# An antibody interface on the flagellar protein FliL

A loop methionine of FliL, a flagellar protein from Gammaproteobacteria, lies among aromatic side chains from both chains of the starting antibody Fv. All structures here are models, and the binding effects estimated from them have not been tested experimentally.

Target sequence: MTHMVLLISALMVASAQAEEGAAPSNDVVYVELKPSFVTNYQSRKMGYLKADVTLKVKGGQTAEAVDRHKPAIRHHLVMLFSSQSAEALSSMEGKEMLKETALSEVVAALQEEGEPADVEDILFTSFIVD

Starting design: VH: QVQLVQSGAEVKKPGASVKVSCKASGYTSGGFYFNWVRQATGQGLEWMGWMNLYDGNTGYAQKFQGRVTMTRNTSISTAYMELSSLRSEDTAVYYCARYWVEEEDGEIIFKYVWGQGTTVTVSS VL: QSVLTQPPSVSAAPGQKVTISCSGSSSIDDDFDIYWYQQLPGTAPKLLIYSNNKRPSGIPDRFSGSKSGTSATLGITGLQTGDEADYYCGTFLEDSTMYLVFGGGTKLTVL

The predicted pose of the binder on its target:
């Protein structure tokens, strides 16, 4: 019983747990947002964007919150991606701003639901603009 | 399935304006770009402009600059096209069309859907 | 002047093959993509071919597209009377004031 409670609550600032020998509740967790994001973007000609996105979160509570709200998070991100201009997507500055905005929107979406929102980074593990 | 349903036929006098609506139903993971295309009787297809449903950005064909305004109401997933200072030459069927992409069996597939068309008659 | 030029009409008997050409003007890059639309009488256009030679789901393989340089061709084999329609080629340009361009259309008659 104490071992199960330690797994669930005693290792976490949040309510998630880690097993004995596993890292504490403050460990980084990578949460993949599958499937890939596929959408049009703002272009003067037909184009598409395909992105693989992974969230770097701190702690199991935030990881669980992401999984719980994955559809809403994905909806916000597809809308953000679809609003990007071809110019923004062709520059390093534009991509960095997109990453920064995407991170902010994920955090805000979780906070709006009353969830833990300890999201440290957003990673575009694949990013195709055509 | 994604469908576009347009408002009904209009009869207008020269100098008036017309506003055609195009309501989208069915979910897509993207494809916020709407195009407006018209076709006079016995004539070909003529592009008028595009509008992005998400942010309201537009691009208008040179021919219609100053007379066309494209807007939307995101809460009801509806795009609008308004053409002012109507002339007899504006008598046509007006179509909205929506483009989007999907991934099917590892390939990117472009999809298109057209509304049923809205007949606008400008009688002199 | 037309950016995309199509013949005004073509005809063939049921069961035969027909091709419809679409020629880009000198103002078009040769890396542009061609789309084909079928418009049955009294109906909205329908996408038939996208990205030069690809068929949307539900379009039979007797419809085909090809492109060489600034010229494109729609091929239809095994003609049926239900194929009588107007056929348009189209392309996307980088010019925001002439973004989507259509050819003049080709009327197909099946005799």
């Amino acid at each position: 019983m104490t071992h199960m409670v330690l797994l669930i609550s005693a290792l976490m600032v949040a309510s998630a747990q880690a097993e004995e020998g596993a890292a504490p509740s403050n460990d980084v967790v990578y949460v993949e947002l599958k499937p890939s994001f596929v959408t049009n973007y703002q272009s003067r000609k037909m184009g598409y964007l395909k992105a693989d996105v992974t969230l770097k979160v701190k702690g199991g509570q935030t990881a669980e919150a992401v999984d719980r709200h994955k559809p809403a998070i994905r909806h916000h991100l597809v809308m953000l991606f679809s609003s990007q201009s071809a110019e923004a997507l062709s520059s390093m500055e534009g991509k960095e701003m997109l990453k920064e905005t995407a991170l902010s929107e994920v955090v805000a979406a979780l906070q709006e639901e009353g969830e833990p929102a300890d999201v440290e980074d957003i990673l575009f593990t694949s990013f195709i603009v055509d | 399935q994604v469908q576009l349903v347009q408002s009904g036929a209009e009869v207008k006098k020269p100098g008036a304006s017309v506003k055609v609506s195009c309501k989208a139903s069915g979910y897509t993971s993207g494809g916020f770009y709407f195009n407006w295309v018209r076709q006079a009787t016995g004539q070909g297809l003529e592009w008028m402009g595009w509008m992005n449903l998400y942010d309201g950005n537009t691009g208008y064909a040179q021919k219609f600059q100053g007379r066309v305004t494209m807007t939307r109401n995101t809460s009801i997933s509806t795009a609008y096209m308004e053409l002012s200072s109507l002339r007899s030459e504006d008598t046509a069927v007006y179509y909205c069309a929506r483009y989007w992409v999907e991934e099917e069996d590892g390939e990117i597939i472009f999809k298109y859907v057209w509304g049923q068309g809205t007949t606008v008659t400008v009688s002199s | 002047q037309s950016v995309l030029t199509q013949p005004p009409s073509v005809s063939a008997a049921p069961g035969q093959k027909v091709t419809i050409s679409c020629s880009g003007s000198s103002s078009i890059d040769d890396d542009f993509d061609i789309y084909w639309y079928q418009q049955l009488p009294g109906t909205a256009p329908k996408l038939l071919i996208y990205s030069n030679n690809k068929r949307p789901s539900g379009i039979p393989d007797r419809f085909s597209g090809s492109k060489s340089g600034t010229s494109a061709t729609l091929g239809i084999t095994g003609l049926q009377t239900g194929d009588e329609a107007d056929y348009y080629c189209g392309t996307f340009l980088e010019d925001s004031t002439m973004y989507l361009v259509f050819g003049g259309g080709t009327k197909l008659t099946v005799l």

Binder residues carry H: (heavy chain) or L: (light chain), while target residues have no prefix. Numbering is sequential along each chain.

## CDR-L3 and the Gln42–Met46 loop

What happens when L:Phe92Lys replaces an aromatic ring with a positive charge?

Prediction: Predicted affinity is higher, and this candidate becomes the best design so far. The phenylalanine rests against Met46, whereas the lysine lies along Arg44. Nearby, L:Asp31 gains a salt bridge to Arg44 and a backbone hydrogen bond with Lys45, although H:Tyr33 leaves Tyr41. The new polar contacts may outweigh the lost packing.

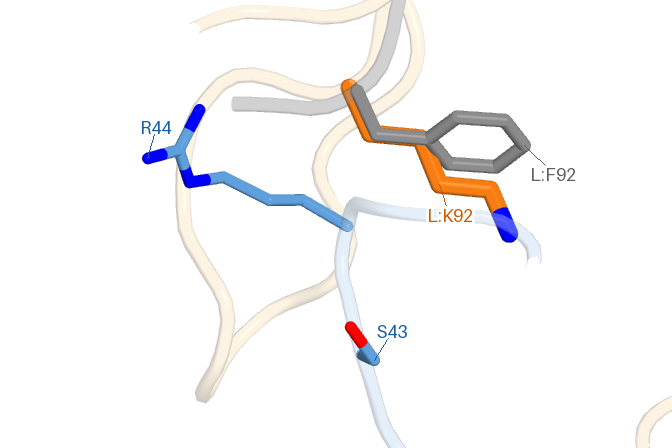
L:Phe92Lys beside Ser43 and Arg44, with the old binder overlaid on the new pose, the old side chain gray, the new one orange and target residues blue. Throughout, dashed lines are the polar contacts of just the one model drawn; some don't hold up in repeat predictions, and the text doesn't count them.

How does L:Met98Ile, also in CDR-L3, affect the complex?

Prediction: The modelled interaction is about as strong, and the edit is set aside. Both side chains touch Gln42 and Ser43. The branched isoleucine also reaches Arg44, but L:Phe32 loses that contact, suggesting an even trade.

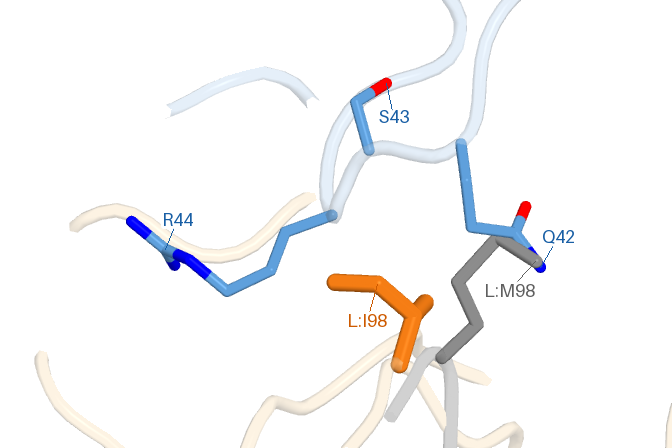
L:Met98Ile with Gln42, Ser43 and Arg44.

## CDR-H3 around Met46 and Lys50

What follows from pairing H:Tyr99Gly with the framework edit L:Tyr50Arg?

Prediction: This candidate is expected to be a weaker binder and is dropped. Both tyrosines lie against Met46. The glycine makes only a backbone hydrogen bond with Asn40, and the arginine finds no lasting partner. Uncovering the hydrophobic methionine is a plausible cost, though neither edit is tested alone.

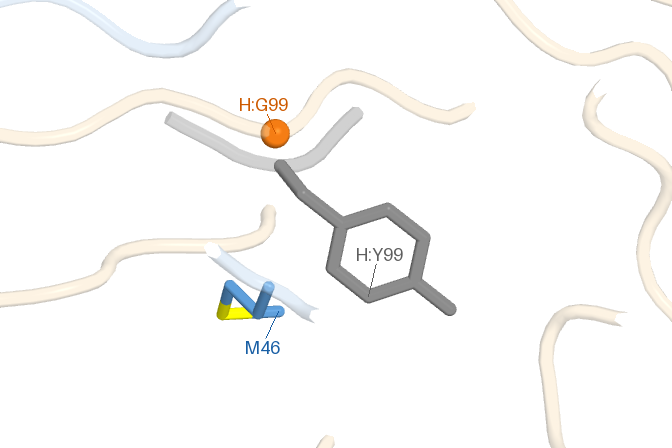
H:Tyr99Gly with Met46.

How do H:Tyr99Ala and H:Glu103Tyr fare alongside L:Phe32Glu in CDR-L1?

Prediction: Predicted affinity is far lower, so none is kept. The original residues supply packing against Met46, Val38 and Arg44, respectively, and H:Glu103 forms a salt bridge with Lys50 that a neutral tyrosine cannot reproduce. The candidate cannot be placed reliably on the target, so its new contacts are unknown.

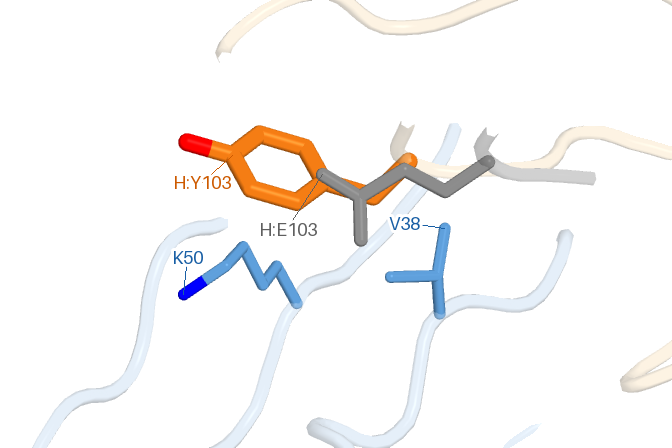
H:Glu103Tyr with Val38 and Lys50.

## The Arg74–Ser83 helix and the neighboring loop

What results when the CDR-H1 edits H:Ser29Glu and H:Tyr33Trp accompany L:Met98Ile?

Prediction: Together they are predicted to stabilize the complex, and all are carried forward. Where serine has no steady partner, H:Glu29 forms a salt bridge with Arg74, touches Val78 and makes a backbone hydrogen bond with Thr39. H:Trp33 retains the tyrosine's Gln42 contact and hydrogen bond to the Ser82 backbone, while its larger ring also reaches Ser83. L:Ile98 touches Gln42 and Ser43 as methionine does. Since that edit changes little alone, the heavy-chain pair probably matters more, but their shares cannot be separated.

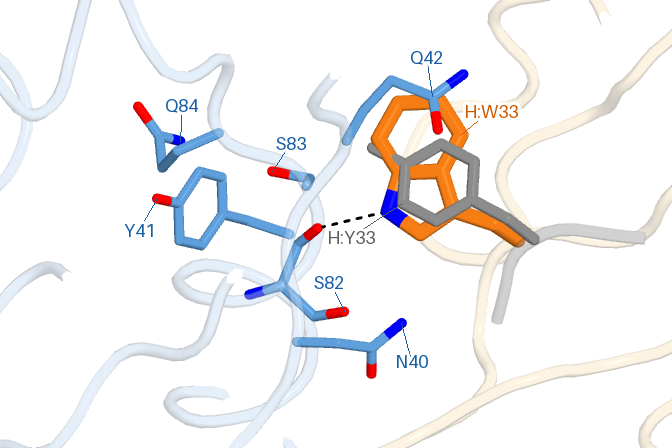
H:Tyr33Trp among Asn40, Tyr41, Gln42, Ser82, Ser83 and Gln84.

What is the effect of H:Leu53Trp in CDR-H2 with L:Tyr35Phe in CDR-L1?

Prediction: The modelled interaction gets stronger, making this the best design so far. The edited residues' contacts do not explain why: tryptophan only grazes Met79, against which leucine packs, and phenylalanine gives up the tyrosine's Met46 contact. The benefit may be indirect, since Arg44 gains a salt bridge with L:Asp29 and packing from L:Glu94 and L:Ile98.

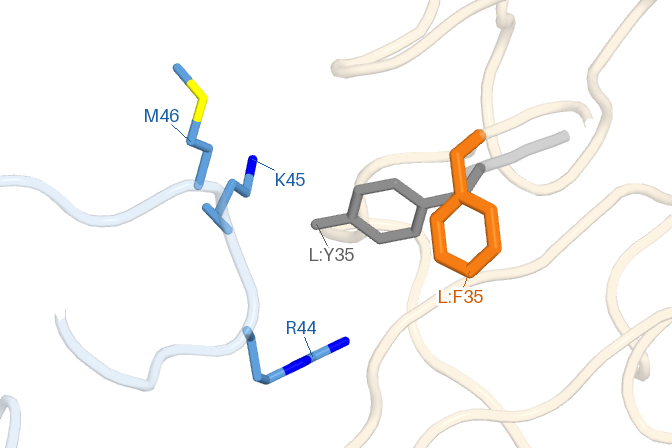
L:Tyr35Phe with Arg44, Lys45 and Met46.

How does the complex respond to an acidic side chain in CDR-H1, through H:Trp33Glu?

Prediction: The edit is predicted to destabilize it greatly, and tryptophan stays. Glutamate keeps neither the packing against Gln42 and Ser83 nor the hydrogen bond to the Ser82 backbone. Neighboring binder residues also lose contacts with Thr39, Asn40 and Val78, suggesting that the large ring helps seat the whole loop.

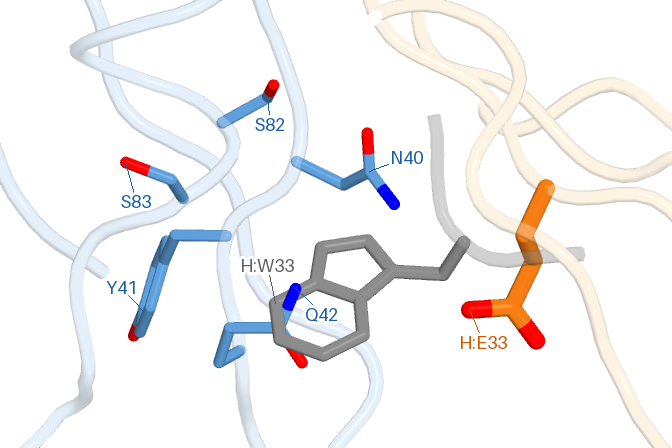
H:Trp33Glu with Asn40, Tyr41, Gln42, Ser82 and Ser83.

## Asn40 and the basic pair Arg44–Lys45

What does H:Trp100Leu do in CDR-H3?

Prediction: Predicted affinity is essentially unchanged, and the edit is not adopted. Either side chain merely brushes Asn40, which may explain the tolerance. CDR-H1 rearranges its backbone hydrogen bonds to the target without evident benefit.

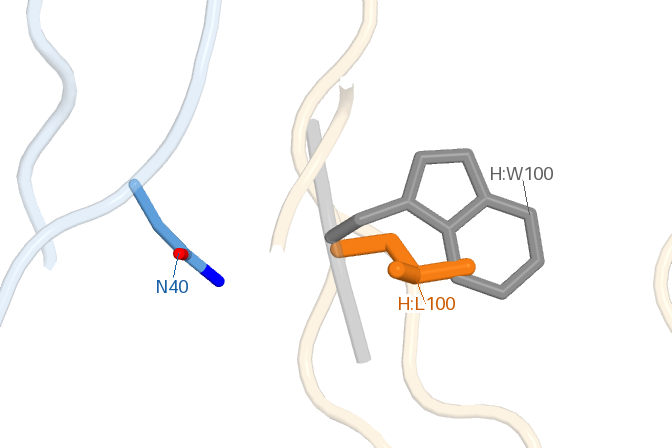
H:Trp100Leu beside Asn40.

What if H:Trp100Leu comes with L:Phe32Trp and L:Lys92Glu?

Prediction: A much weaker binder is expected, and the candidate is discarded. The light touches of H:Trp100 on Asn40 and L:Phe32 on Arg44 disappear. L:Glu92 still lies against Arg44, but hydrogen-bonds to the backbone of Lys45 instead of Ser43. Across the interface, H:Trp33 loses Ser82 and Ser83 and meets Tyr41. Because H:Trp100Leu is tolerated alone, the light-chain edits or the combination probably shift the binder.

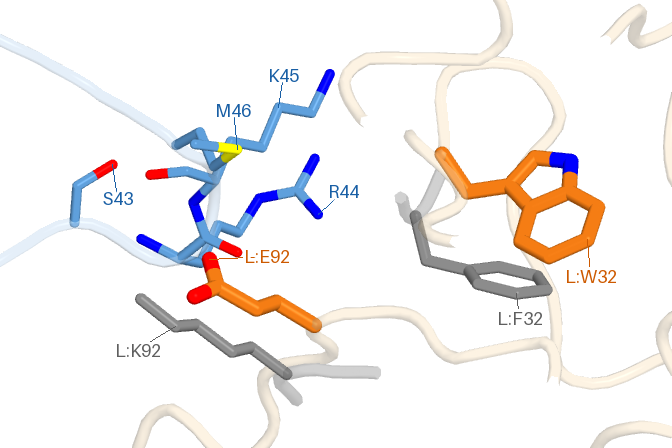
L:Lys92Glu and L:Phe32Trp with Ser43, Arg44, Lys45 and Met46.

What comes of lengthening an acidic CDR-L1 side chain with L:Asp33Glu?

Prediction: The modelled interaction holds about level, so aspartate remains. Glutamate keeps the packing against Lys45 but exchanges the salt bridge for a hydrogen bond to the Met46 backbone. Meanwhile L:Asp31 replaces L:Asp29 as the ionic partner of Arg44. This cluster of acids seems able to redistribute its contacts.

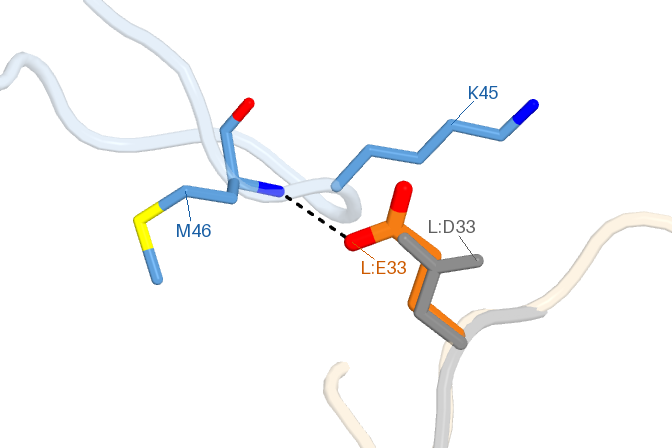
L:Asp33Glu with Lys45 and Met46.

## Heavy-chain contacts from His75 to Met46

How does a candidate with H:Glu29Asp, H:Tyr99Phe and L:Asp33Ser compare?

Prediction: Its predicted affinity is much lower, and the best design so far stands. The shorter H:Asp29 loses Arg74, Val78 and Thr39 and only skims His75. L:Ser33 touches Lys45 but cannot form a salt bridge. H:Phe99 keeps the backbone hydrogen bond with Asn40 and adds packing against Asn40 and Met46. The lost charge pairs are a likely cause, though no single edit can be blamed.

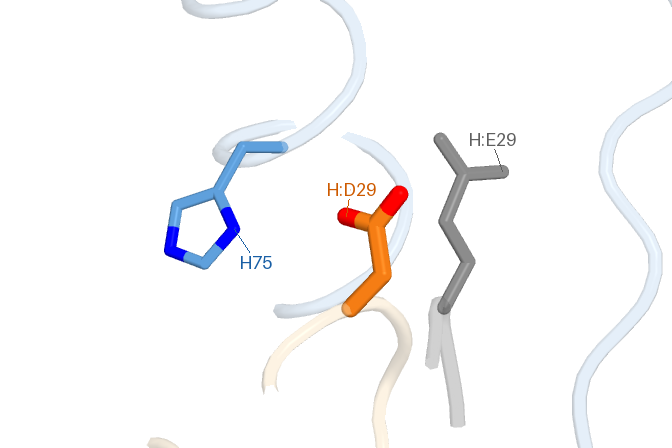
H:Glu29Asp near His75, with the old binder overlaid on the new pose.

What happens with H:Phe110Val in CDR-H3 and L:Ser51Asp in CDR-L2?

Prediction: The modelled interaction gets weaker, and both edits are left behind. The contacts offer no clear reason, since valine still meets Met46 and aspartate, like serine, scarcely reaches it. Thinner hydrophobic cover or a charge near the methionine could contribute.

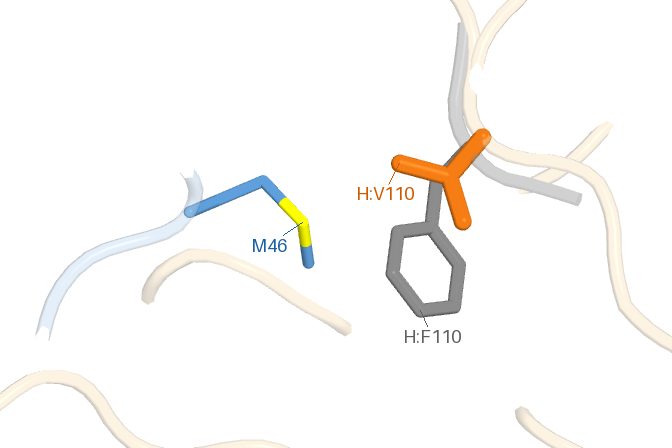
H:Phe110Val beside Met46.

Where do H:Tyr27Asn in CDR-H1 and H:Tyr99Arg in CDR-H3 lead?

Prediction: The pair is predicted to destabilize the complex severely and is not retained. H:Tyr27 both packs against His75 and hydrogen-bonds to it, whereas asparagine does neither. H:Arg99 loses the backbone hydrogen bond with Asn40 and only grazes Asn40 and Tyr41. The unedited H:Glu29 also lets go of Thr39, Arg74 and Val78, so either edit may displace CDR-H1.

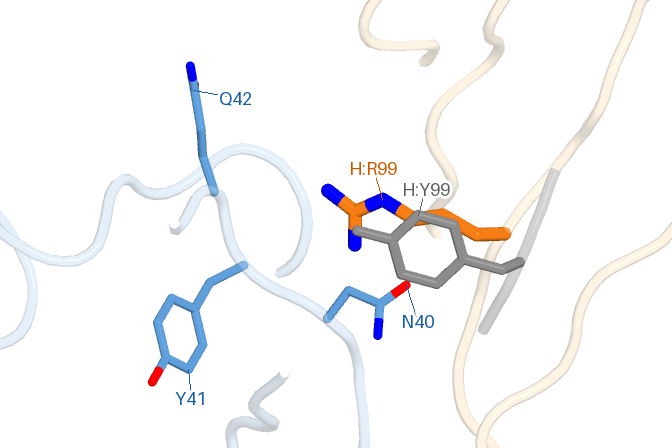
H:Tyr99Arg with Asn40, Tyr41 and Gln42.

What does exchanging one aromatic ring for another do in H:Trp33Phe?

Prediction: This candidate is expected to be a far weaker binder, so tryptophan is kept. Phenylalanine touches Tyr41 and Gln42 but loses Ser83 and the bond to the Ser82 backbone. CDR-H1 contacts with His75, Thr39 and Val78 also go. Tyrosine and tryptophan can donate a side-chain hydrogen bond, while phenylalanine and charged glutamate cannot, suggesting that this position needs a donor as well as a ring.

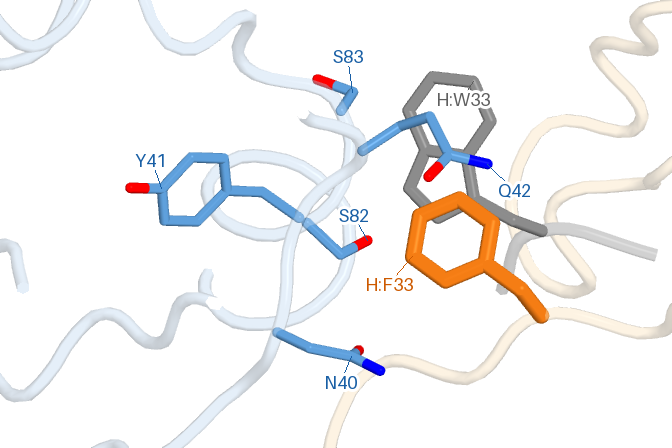
H:Trp33Phe with Asn40, Tyr41, Gln42, Ser82 and Ser83.

## The whole interface

The best design overall combines H:Ser29Glu, H:Tyr33Trp, H:Leu53Trp, L:Tyr35Phe, L:Phe92Lys and L:Met98Ile. Its predicted affinity is far higher than that of the starting design, and its interface is modelled with confidence.

Final design: VH: QVQLVQSGAEVKKPGASVKVSCKASGYTEGGFWFNWVRQATGQGLEWMGWMNWYDGNTGYAQKFQGRVTMTRNTSISTAYMELSSLRSEDTAVYYCARYWVEEEDGEIIFKYVWGQGTTVTVSS VL: QSVLTQPPSVSAAPGQKVTISCSGSSSIDDDFDIFWYQQLPGTAPKLLIYSNNKRPSGIPDRFSGSKSGTSATLGITGLQTGDEADYYCGTKLEDSTIYLVFGGGTKLTVL

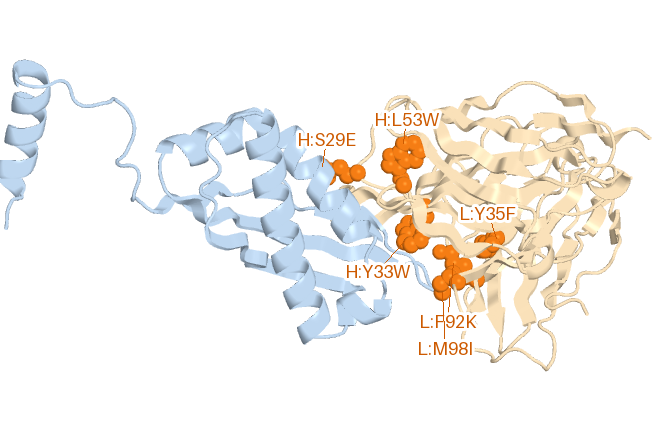
The final complex, with the target pale blue, the binder pale orange and side chains that differ from the start as orange spheres.

Along the helix, the predictions favor an aromatic hydrogen-bond donor facing Ser82, as in H:Trp33, the preference best supported by single edits. Combined edits suggest value in the long acid H:Glu29 reaching Arg74 and the polar ring of H:Tyr27 against His75. H:Phe32 and H:Tyr54, neither of them varied, cover Met79.

Around Met46, the favored designs keep the aromatic H:Phe110 and L:Tyr50, with H:Tyr99 beside Asn40 and H:Glu103 paired with Lys50. Arg44 and Lys45 are met by the acids L:Asp29, L:Asp31 and L:Asp33. Charge alone is an incomplete guide, however, because L:Lys92 is preferred to phenylalanine even beside Arg44.

The predictions argue against replacing H:Trp33 with a side chain lacking a donor. More tentatively, they disfavor combinations that shorten H:Glu29, remove salt bridges, or trade the rings around Met46 for small or charged residues.